# Interface mutations in a nanobody designed against Rof

The target was protein Rof from Escherichia coli.

Target sequence: MNDTYQPINCDDYDNLELACQHHLMLTLELKDGEKLQAKASDLVSRKNVEYLVVEAAGETRELRLDKITSFSHPEIGTVVVSES

Starting nanobody (VHH), numbered sequentially along the chain: EVQLVESGGGLVQPGGSLRLSCAASGFTFSERTMSWVRQAPGKGLEWIGRIYPLGNTRYNPSLKSLVTISRDNSKNTLYLQMNSLRAEDTATYYCARGFFLDLNGEERPTTYGSYWGQGTTVTVSS

In silico complex, binder last:
């Protein structure tokens, strides 16, 4: 109920899928304030919740797309994630 | 192994309609963005549209009024509905896993990062 997934804007989704296909190292800012650099690895959807799979410091993480504030890379610029 | 098999192509008269299917196996279909692409004889690849895992769609603006993409995740099947067909719609139609936006923001169908079917041929002729 309080944790209901909110789909993100399709253009923002497309930039994440582009990042995964080109294995881009992203600078990510999360809604909890965490900042990290991680390689975009995959986009997955489970039970209507979408995740970005990233690799950072040898560890794999799955980040809910609606919990990402922004991501950036020199090739794509800075994308502030918005709701669809 | 990922397999995509298109079907439903054939001969259709101008103004007609046709529904193409793409059967997917070897991956979790419901988790993936899927695309349709076509290639007319002697022409390059043309992106038609894509459908995201949760069902949203995005279309090539020049084709948007003529096509509808849908998916049935319970059957691992992607669909392309085409209406008001014209001779210029004669092409081989392919389904693909993924999408084709390049780093310049242009829709560039390529084999990079994507799995493709063998295609199904649609001929629009009177």
């Amino acid at each position: 109920m309080n944790d209901t997934y909110q789909p993100i804007n399709c253009d923002d989704y497309d930039n994440l899928e582009l990042a995964c296909q080109h294995h881009l190292m992203l600078t990510l800012e999360l809604k909890d304030g965490e900042k990290l650099q991680a390689k975009a690895s995959d986009l997955v959807s489970r039970k209507n919740v979408e995740y970005l799979v990233v690799e950072a410091a040898g560890e794999t993480r799955e980040l809910r797309l609606d919990k990402i504030t922004s991501f950036s890379h020199p090739e794509i610029g800075t994308v502030v994630v918005s709701e669809s | 192994e990922v397999q995509l098999v298109e079907s439903g192509g054939g001969l259709v008269q101008p103004g007609g309609s046709l529904r193409l299917s793409c059967a997917a196996s070897g991956f979790t279909f419901s988790e993936r963005t899927m695309s349709w692409v076509r290639q007319a004889p002697g022409k390059g690849l043309e992106w038609i549209g894509r459908i995201y895992p949760l069902g949203n769609t995005r279309y090539n603006p020049s084709l948007k009024s003529l096509v509808t993409i849908s998916r049935d995740n319970s059957k691992n099947t992607l669909y392309l509905q085409m209406n008001s067909l014209r001779a210029e719609d004669t092409a081989t139609y392919y389904c693909a896993r993924g999408f084709f936006l390049d780093l310049n923001g242009e829709e560039r169908p390529t084999t990079y990062g994507s799995y493709w079917g063998q295609g199904t041929t649609v001929t629009v002729s009177s």

All structures and effects reported here were computed from predicted models of the binding interface, not measured.

## Contacts across the three CDRs

R32Y/R50Y/F99S/L103N was expected to weaken binding relative to the starting design, which remained the parent. Binder R32 and R50 had formed salt bridges with target D42 and D14, respectively, while binder F99 and L103 covered target L18. The variant could not be placed reliably, plausibly because it gave up both positive charge and hydrophobic surface.

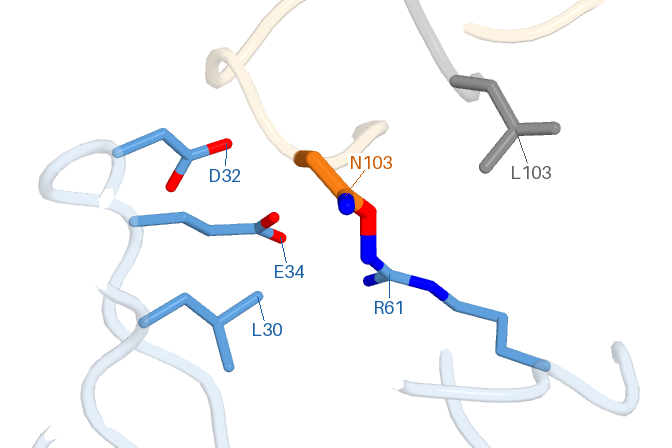
L103N near target L30, D32, E34 and R61, with the parent overlaid on the new pose (old side chain gray, new side chain orange, target residues blue). Here and below, any dashes link polar atoms that lie close in one sampled model; some don't hold up in repeat predictions, and the text doesn't count them.

E31Q/R50Q/P53S/L54T, in CDR1 and CDR2 of the binder, weakened predicted binding and was discarded. Besides the R50 salt bridge, the original side chains had supplied contacts with target Y13, S45, N48 and E50. The new pose was uncertain, and no single mutation could be blamed.

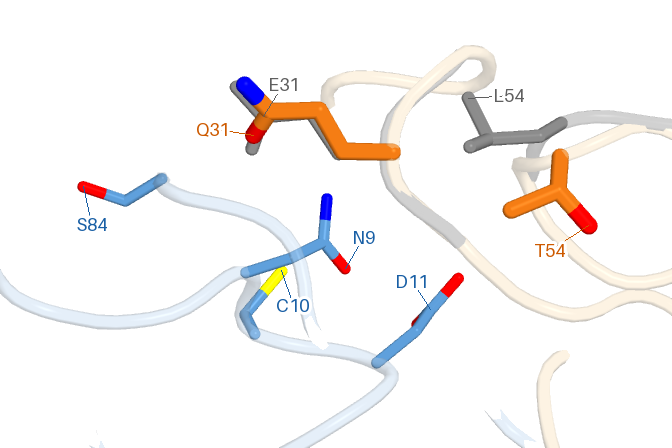
E31Q and L54T with target N9, C10, D11 and S84, the parent overlaid on the new pose.

The predicted affinity of T33S/R58K/D102V/Y112S came out ahead of the parent's. Binder S33 kept the hydrogen bond to target E17, and binder K58 kept the salt bridges to target D11 and D14. In CDR3, V102 made no lasting contact, whereas S112 formed a backbone hydrogen bond to target Q21, which the tyrosine had only grazed. That bond may have helped, and the design became the parent.

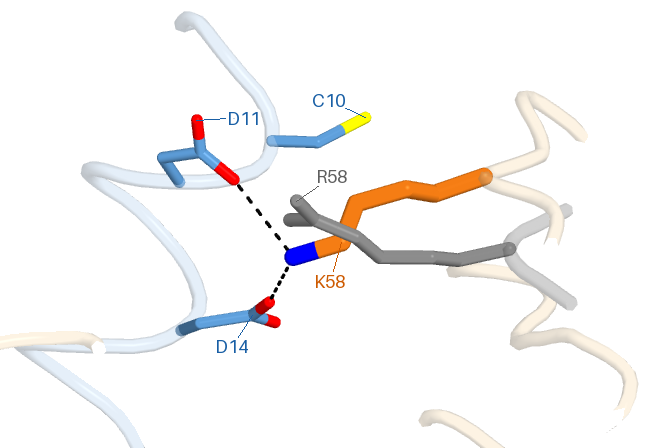
R58K beside target C10, D11 and D14.

Against the new parent, E31T/L54H was predicted to give a poorer binder and was dropped. Binder E31 had rested against target V44, and binder L54 against target Y5, N48 and E50. The variant's placement was too uncertain to show what replaced these contacts.

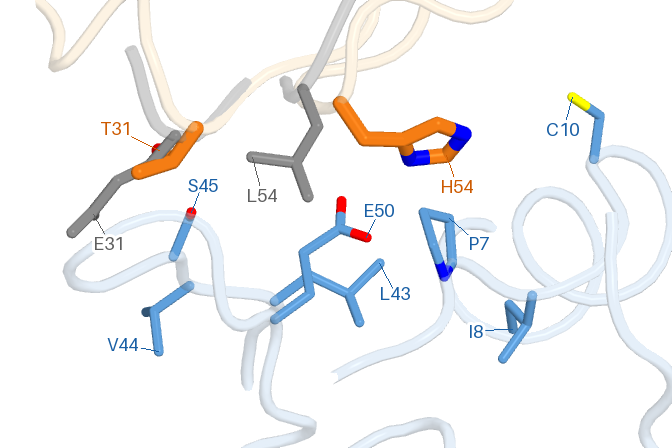
E31T and L54H with target P7, I8, C10, V44, S45 and E50.

With G98K/F99R, modelled affinity decreased, and the parent was retained. Binder F99 had lain across target D14, E17 and L18, and no dependable pose emerged for the variant. Although this helical surface is acidic, added positive charge may not have made up for losing the aromatic ring.

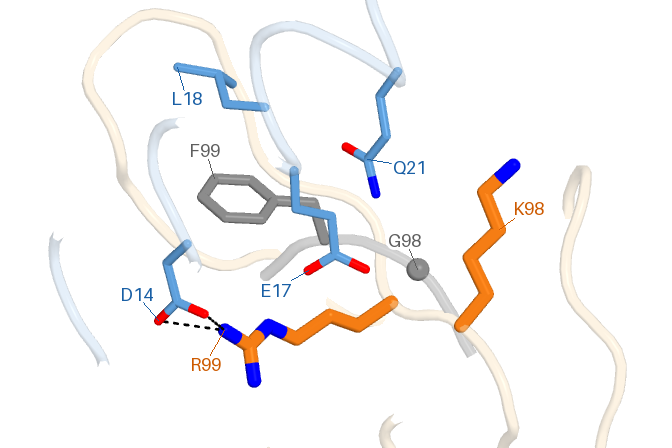
G98K and F99R with target D14, E17, L18 and Q21.

R50K/L54H left the predicted interaction about as strong as before and was not adopted. Binder K50 preserved the salt bridges to target D14 and E17, suggesting that either basic residue could serve. Binder H54 kept the leucine's contacts and added hydrogen bonds to target E50 and the N48 backbone. Elsewhere, binder F99 lost contact with target E17 and L18, perhaps offsetting these gains.

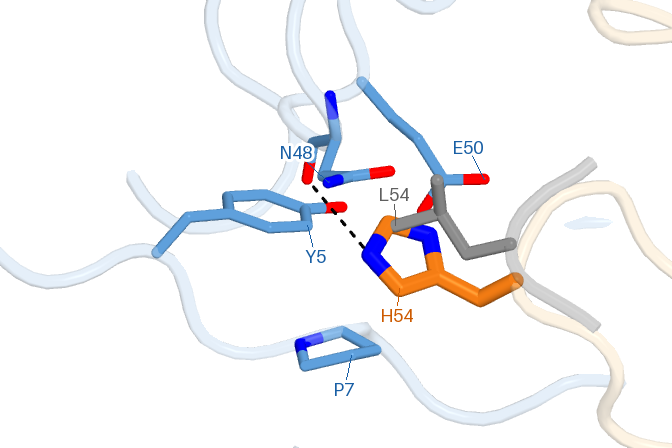
L54H among target Y5, P7, N48 and E50.

E31L/K58H/F99M/L103H was expected to weaken binding severely and was rejected. Histidine, mostly uncharged at neutral pH, would be a poor substitute for binder K58 beside target D11 and D14, and methionine lacks the flat ring of binder F99. Without a trustworthy pose, both explanations remained inferences.

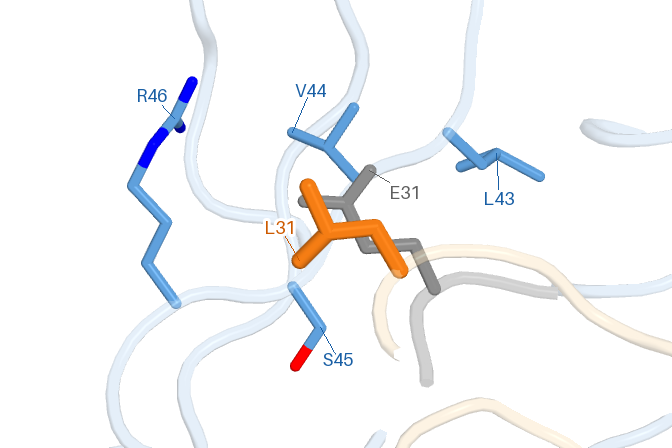
E31L beside target L43, V44, S45 and R46.

## CDR3 and the contacts around it

The CDR3 pair G98R/L103T strengthened predicted binding to the target. Where glycine had hardly reached the surface, binder R98 formed salt bridges with target E17 and D42 and a backbone hydrogen bond to target Q21. Binder F100 also took over from F99 against target E17 and L18. Binder position 103 had no persistent contact before or after, so the arginine was the likelier contributor, though it was not tested alone. Both mutations were carried forward.

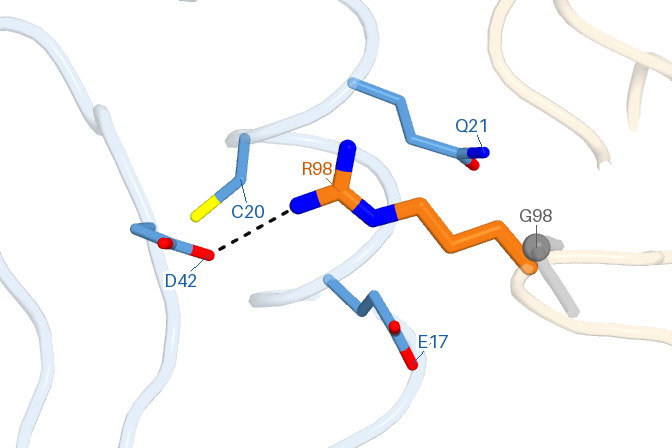
G98R with target E17, C20, Q21 and D42.

Set against this parent, L54H/K58Y/R98Y/S114N came out far behind in computed affinity and was discarded. The tyrosines removed the charges that had paired binder K58 with target D11 and D14, and binder R98 with target E17 and D42. This loss was a plausible cause, but the model did not settle on a binding mode.

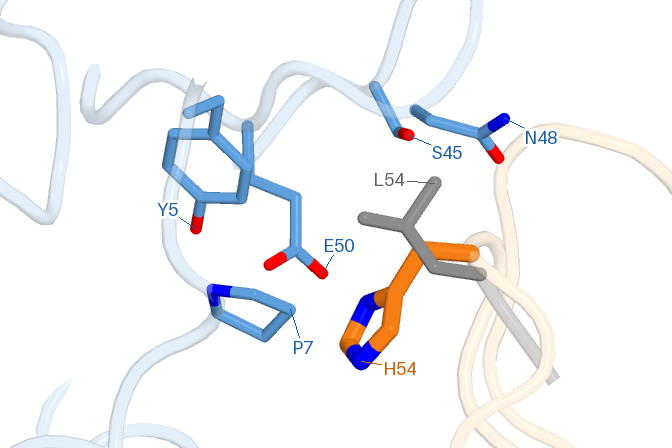
L54H with target Y5, P7, S45, N48 and E50.

R32Y/T110V was predicted to leave binding essentially unchanged, and the parent stood. Binder Y32 lost the arginine's salt bridge to target D42 and its hydrogen bond to the target L43 backbone. In possible compensation, binder R98 picked up that backbone, and binder V110 settled against target L18 and Q21, which the more polar threonine had not engaged.

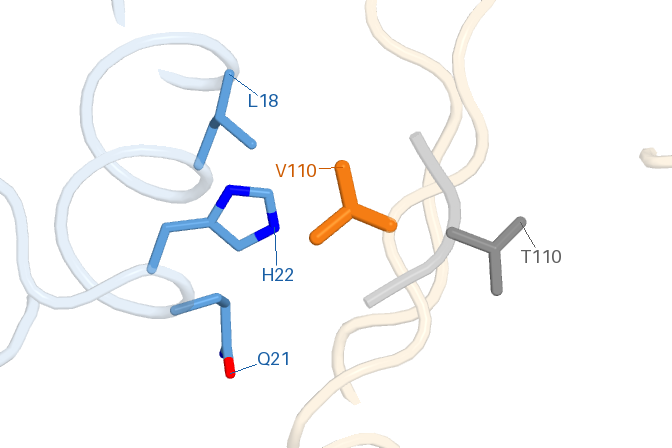
T110V beside target L18, Q21 and H22.

The modelled affinity of K58N/F100Y/R108I/T111D decreased, and the design was set aside. Binder N58 only skimmed target D11 and D14, where lysine had formed salt bridges. Binder Y100 hydrogen-bonded to target E17 but no longer covered target L18, and binder R98 lost its bridge to target D42. New contacts, including those of binder I108 with target Q21 and H22, apparently did not compensate.

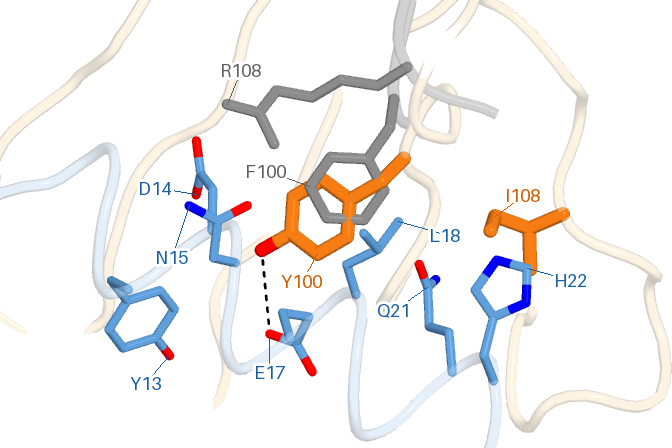
F100Y and R108I with target D14, E17, L18, Q21 and H22.

## CDR1, CDR2 and the far end of CDR3

R32Y/G113L undermined the predicted interaction and was not kept. Binder Y32 again lost hold of target D42 and L43, while binder L113, like the glycine, merely brushed target Q21. Unlike R32Y/T110V, this design added no hydrophobic contact that might have balanced the loss.

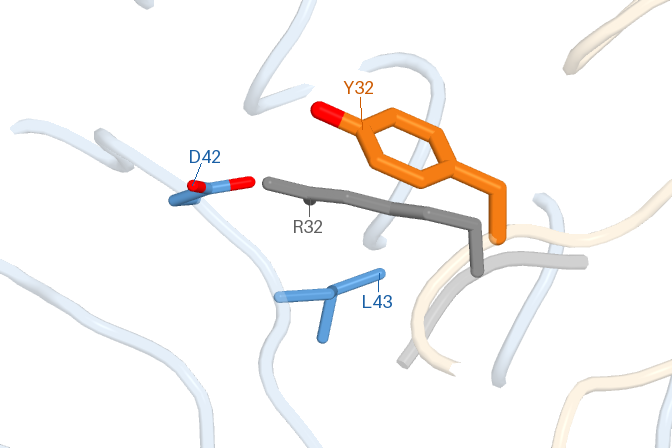
R32Y with target D42 and L43.

S33T/T110I was expected to leave binding as it was, so the parent was retained. Binder T33 kept the hydrogen bond to target E17 and added contact with target Y13, and binder I110 reached target L18. These gains may have been cancelled by lost contacts, including binder E31 with target S45 and binder L54 with target Y5.

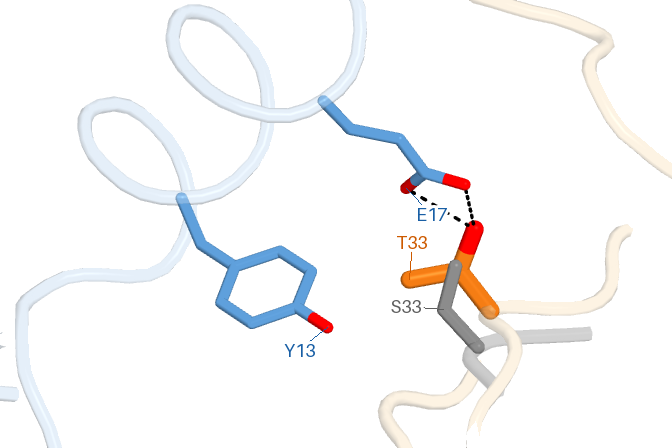
S33T beside target Y13 and E17.

N56R/T103L/E107Y/R108I, spanning CDR2 and CDR3, left predicted binding about the same and was not adopted. Binder R56 turned a marginal contact into a hydrogen bond to the target I8 backbone and packing against target C10, but binder R98 lost its bridge to target E17. The three new CDR3 side chains made little or no contact.

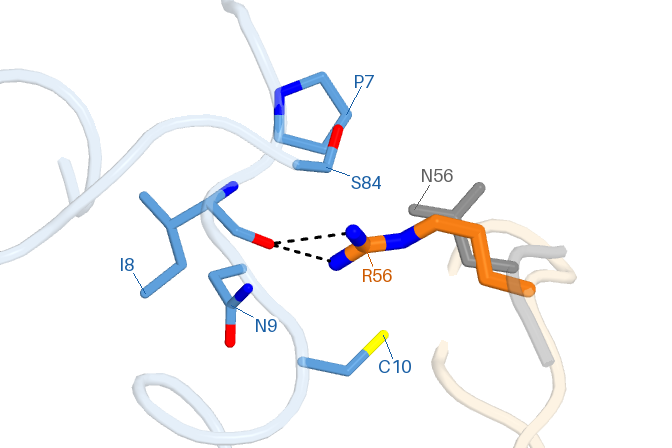
N56R with target P7, I8, N9, C10 and S84.

The computed affinity of S33T/K58R fell far behind that of the parent, which was kept. Binder S33 had bonded to target E17, and binder K58 to target D11 and D14, but the variant had no reliable pose. The earlier tolerance of S33T cast suspicion on K58R or on the combination. However, the starting design had made those same bonds with T33 and R58, so the contacts did not explain the drop.

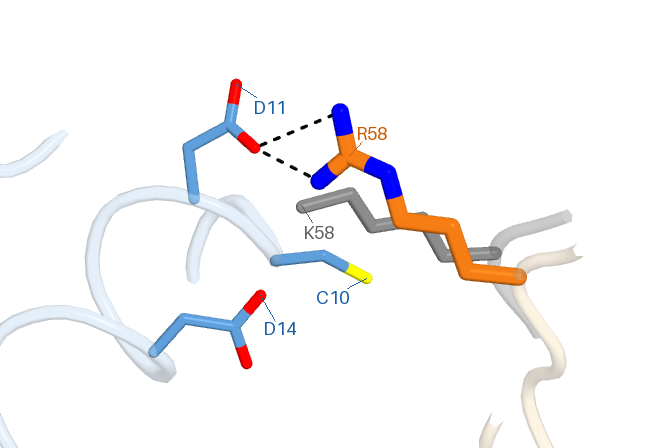
K58R with target C10, D11 and D14.

Against the parent, R32Y/F100L/R108I/P109L was predicted to be probably a poorer binder and was not carried forward. Binder Y32 once more failed to engage target D42. Binder L100 kept the phenylalanine's contacts with target D14 and L18 but not those with E17 and Q21. Binder L109 gained contact with target L18, seemingly too little to compensate, and binder I108 found no stable partner.

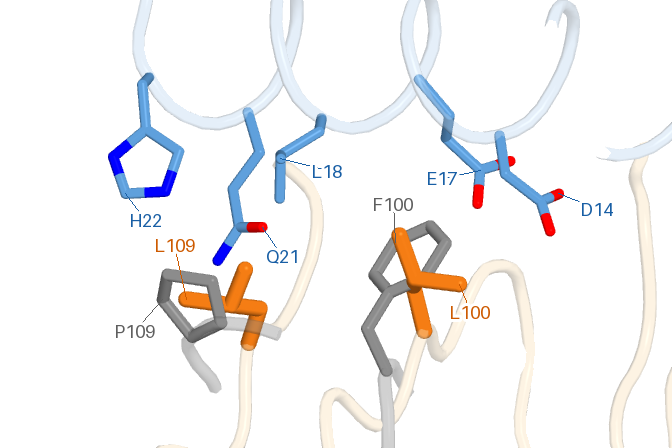
F100L and P109L with target D14, E17, L18, Q21 and H22.

## The base of CDR3 and the target's helical face

For R32Y/S33T/K58R/R98E, predicted affinity decreased sharply, and the parent stayed in place. R98E put a negative charge where arginine had paired with target E17 and D42, which would be expected to cause repulsion. The pose was unresolved, however, and the design also contained the unfavorable S33T/K58R pair, so the charge reversal could not be singled out.

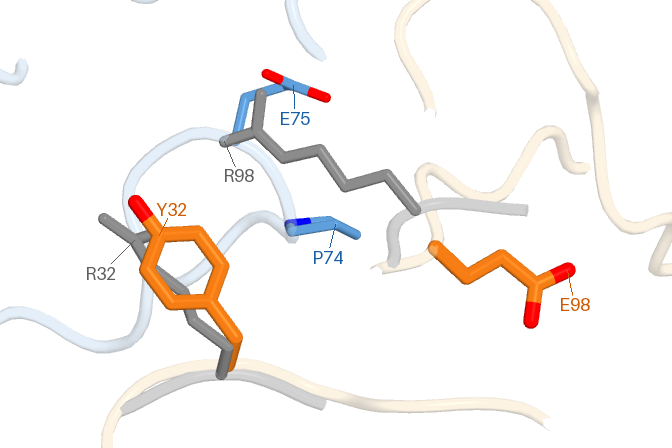
R98E and R32Y with target P74 and E75, the parent overlaid on the new pose.

With R98I/T103L/E106I/T110V, the predicted interaction was greatly reinforced, and the design became the parent. The pose shifted, and the salt bridges of binder R98 disappeared, with neither I98 nor I106 holding a consistent contact. Binder L103 now lay against target I76 and binder V110 against target L18, where the threonines had made no lasting contact. Binder E31 gained hydrogen bonds to target S45, and binder S33 a backbone hydrogen bond to target E17. Because T103L and T110V had each appeared in neutral designs, the gain probably depended on the combination and the altered pose.

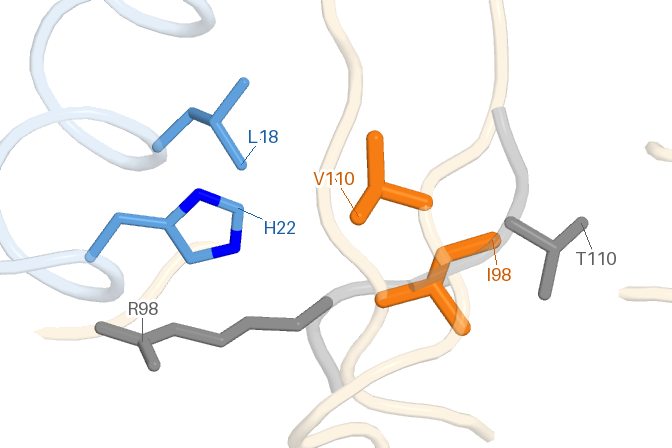
R98I and T110V with target L18 and H22, the parent overlaid on the new pose.

R97H/F100Y was expected to weaken binding slightly and was not kept. Binder H97 made only glancing contact with target E17, where arginine had formed a salt bridge, and binder R50 lost its bridge to the same residue. Binder E31 also lost its hydrogen bonds to target S45 and sat near the like-charged target D42. Closer contact between binder Y100 and target D14 may have limited the cost.

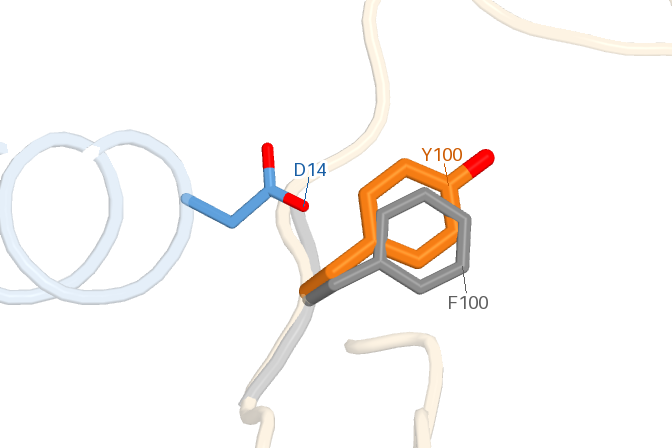
F100Y beside target D14.

## The final interface

The best design overall came from R98I/T103L/E106I/T110V and was predicted to bind far better than the starting nanobody, with a confidently modelled interface. Its net mutations were T33S/R58K/G98I/D102V/E106I/T110V/Y112S, position 103 having returned to leucine.

Final sequence: EVQLVESGGGLVQPGGSLRLSCAASGFTFSERSMSWVRQAPGKGLEWIGRIYPLGNTKYNPSLKSLVTISRDNSKNTLYLQMNSLRAEDTATYYCARIFFLVLNGIERPVTSGSYWGQGTTVTVSS

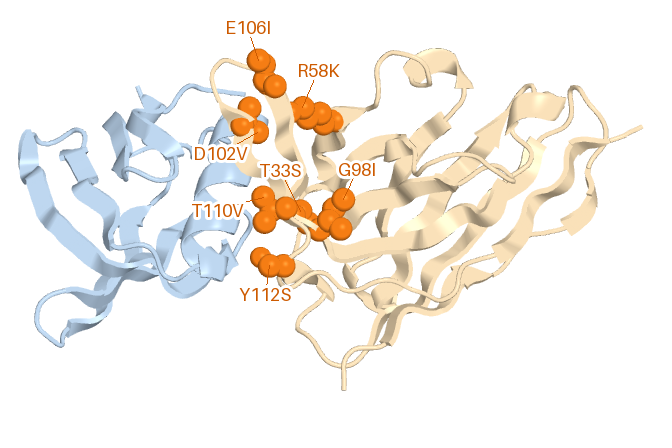
The final complex, with the target pale blue, the binder pale orange and side chains that differ from the start shown as orange spheres.

The predictions favored a binder that met the acidic residues of Rof with basic side chains. Binder R32 paired with target D42, binder R50 with target D14 and E17, binder K58 with target D11, and binder R97 with target E17. Lysine appeared acceptable at position 50 and was the safer choice at 58. Hydrogen bonds completed the polar interface, joining binder E31, S33, Y52 and S112 to target S45, E17, D14 and H22, respectively.

The predictions also favored hydrophobic CDR3 side chains over target L18 and I76, supplied by binder F99, L101, L103 and V110. In CDR2, binder Y52 and P53 covered target Y13, and binder L54 lay against target N48 and E50. Binder position 98 did not require a charge, since arginine and isoleucine each featured in an improved design.

The models generally disfavored removing the positive charge at binder positions 32, 50, 58 or 97, replacing F99, or restoring T33 and R58 together. Extra contacts often brought no predicted gain when others were lost. Because every design combined mutations, these preferences are inferences that may depend on the surrounding sequence and pose.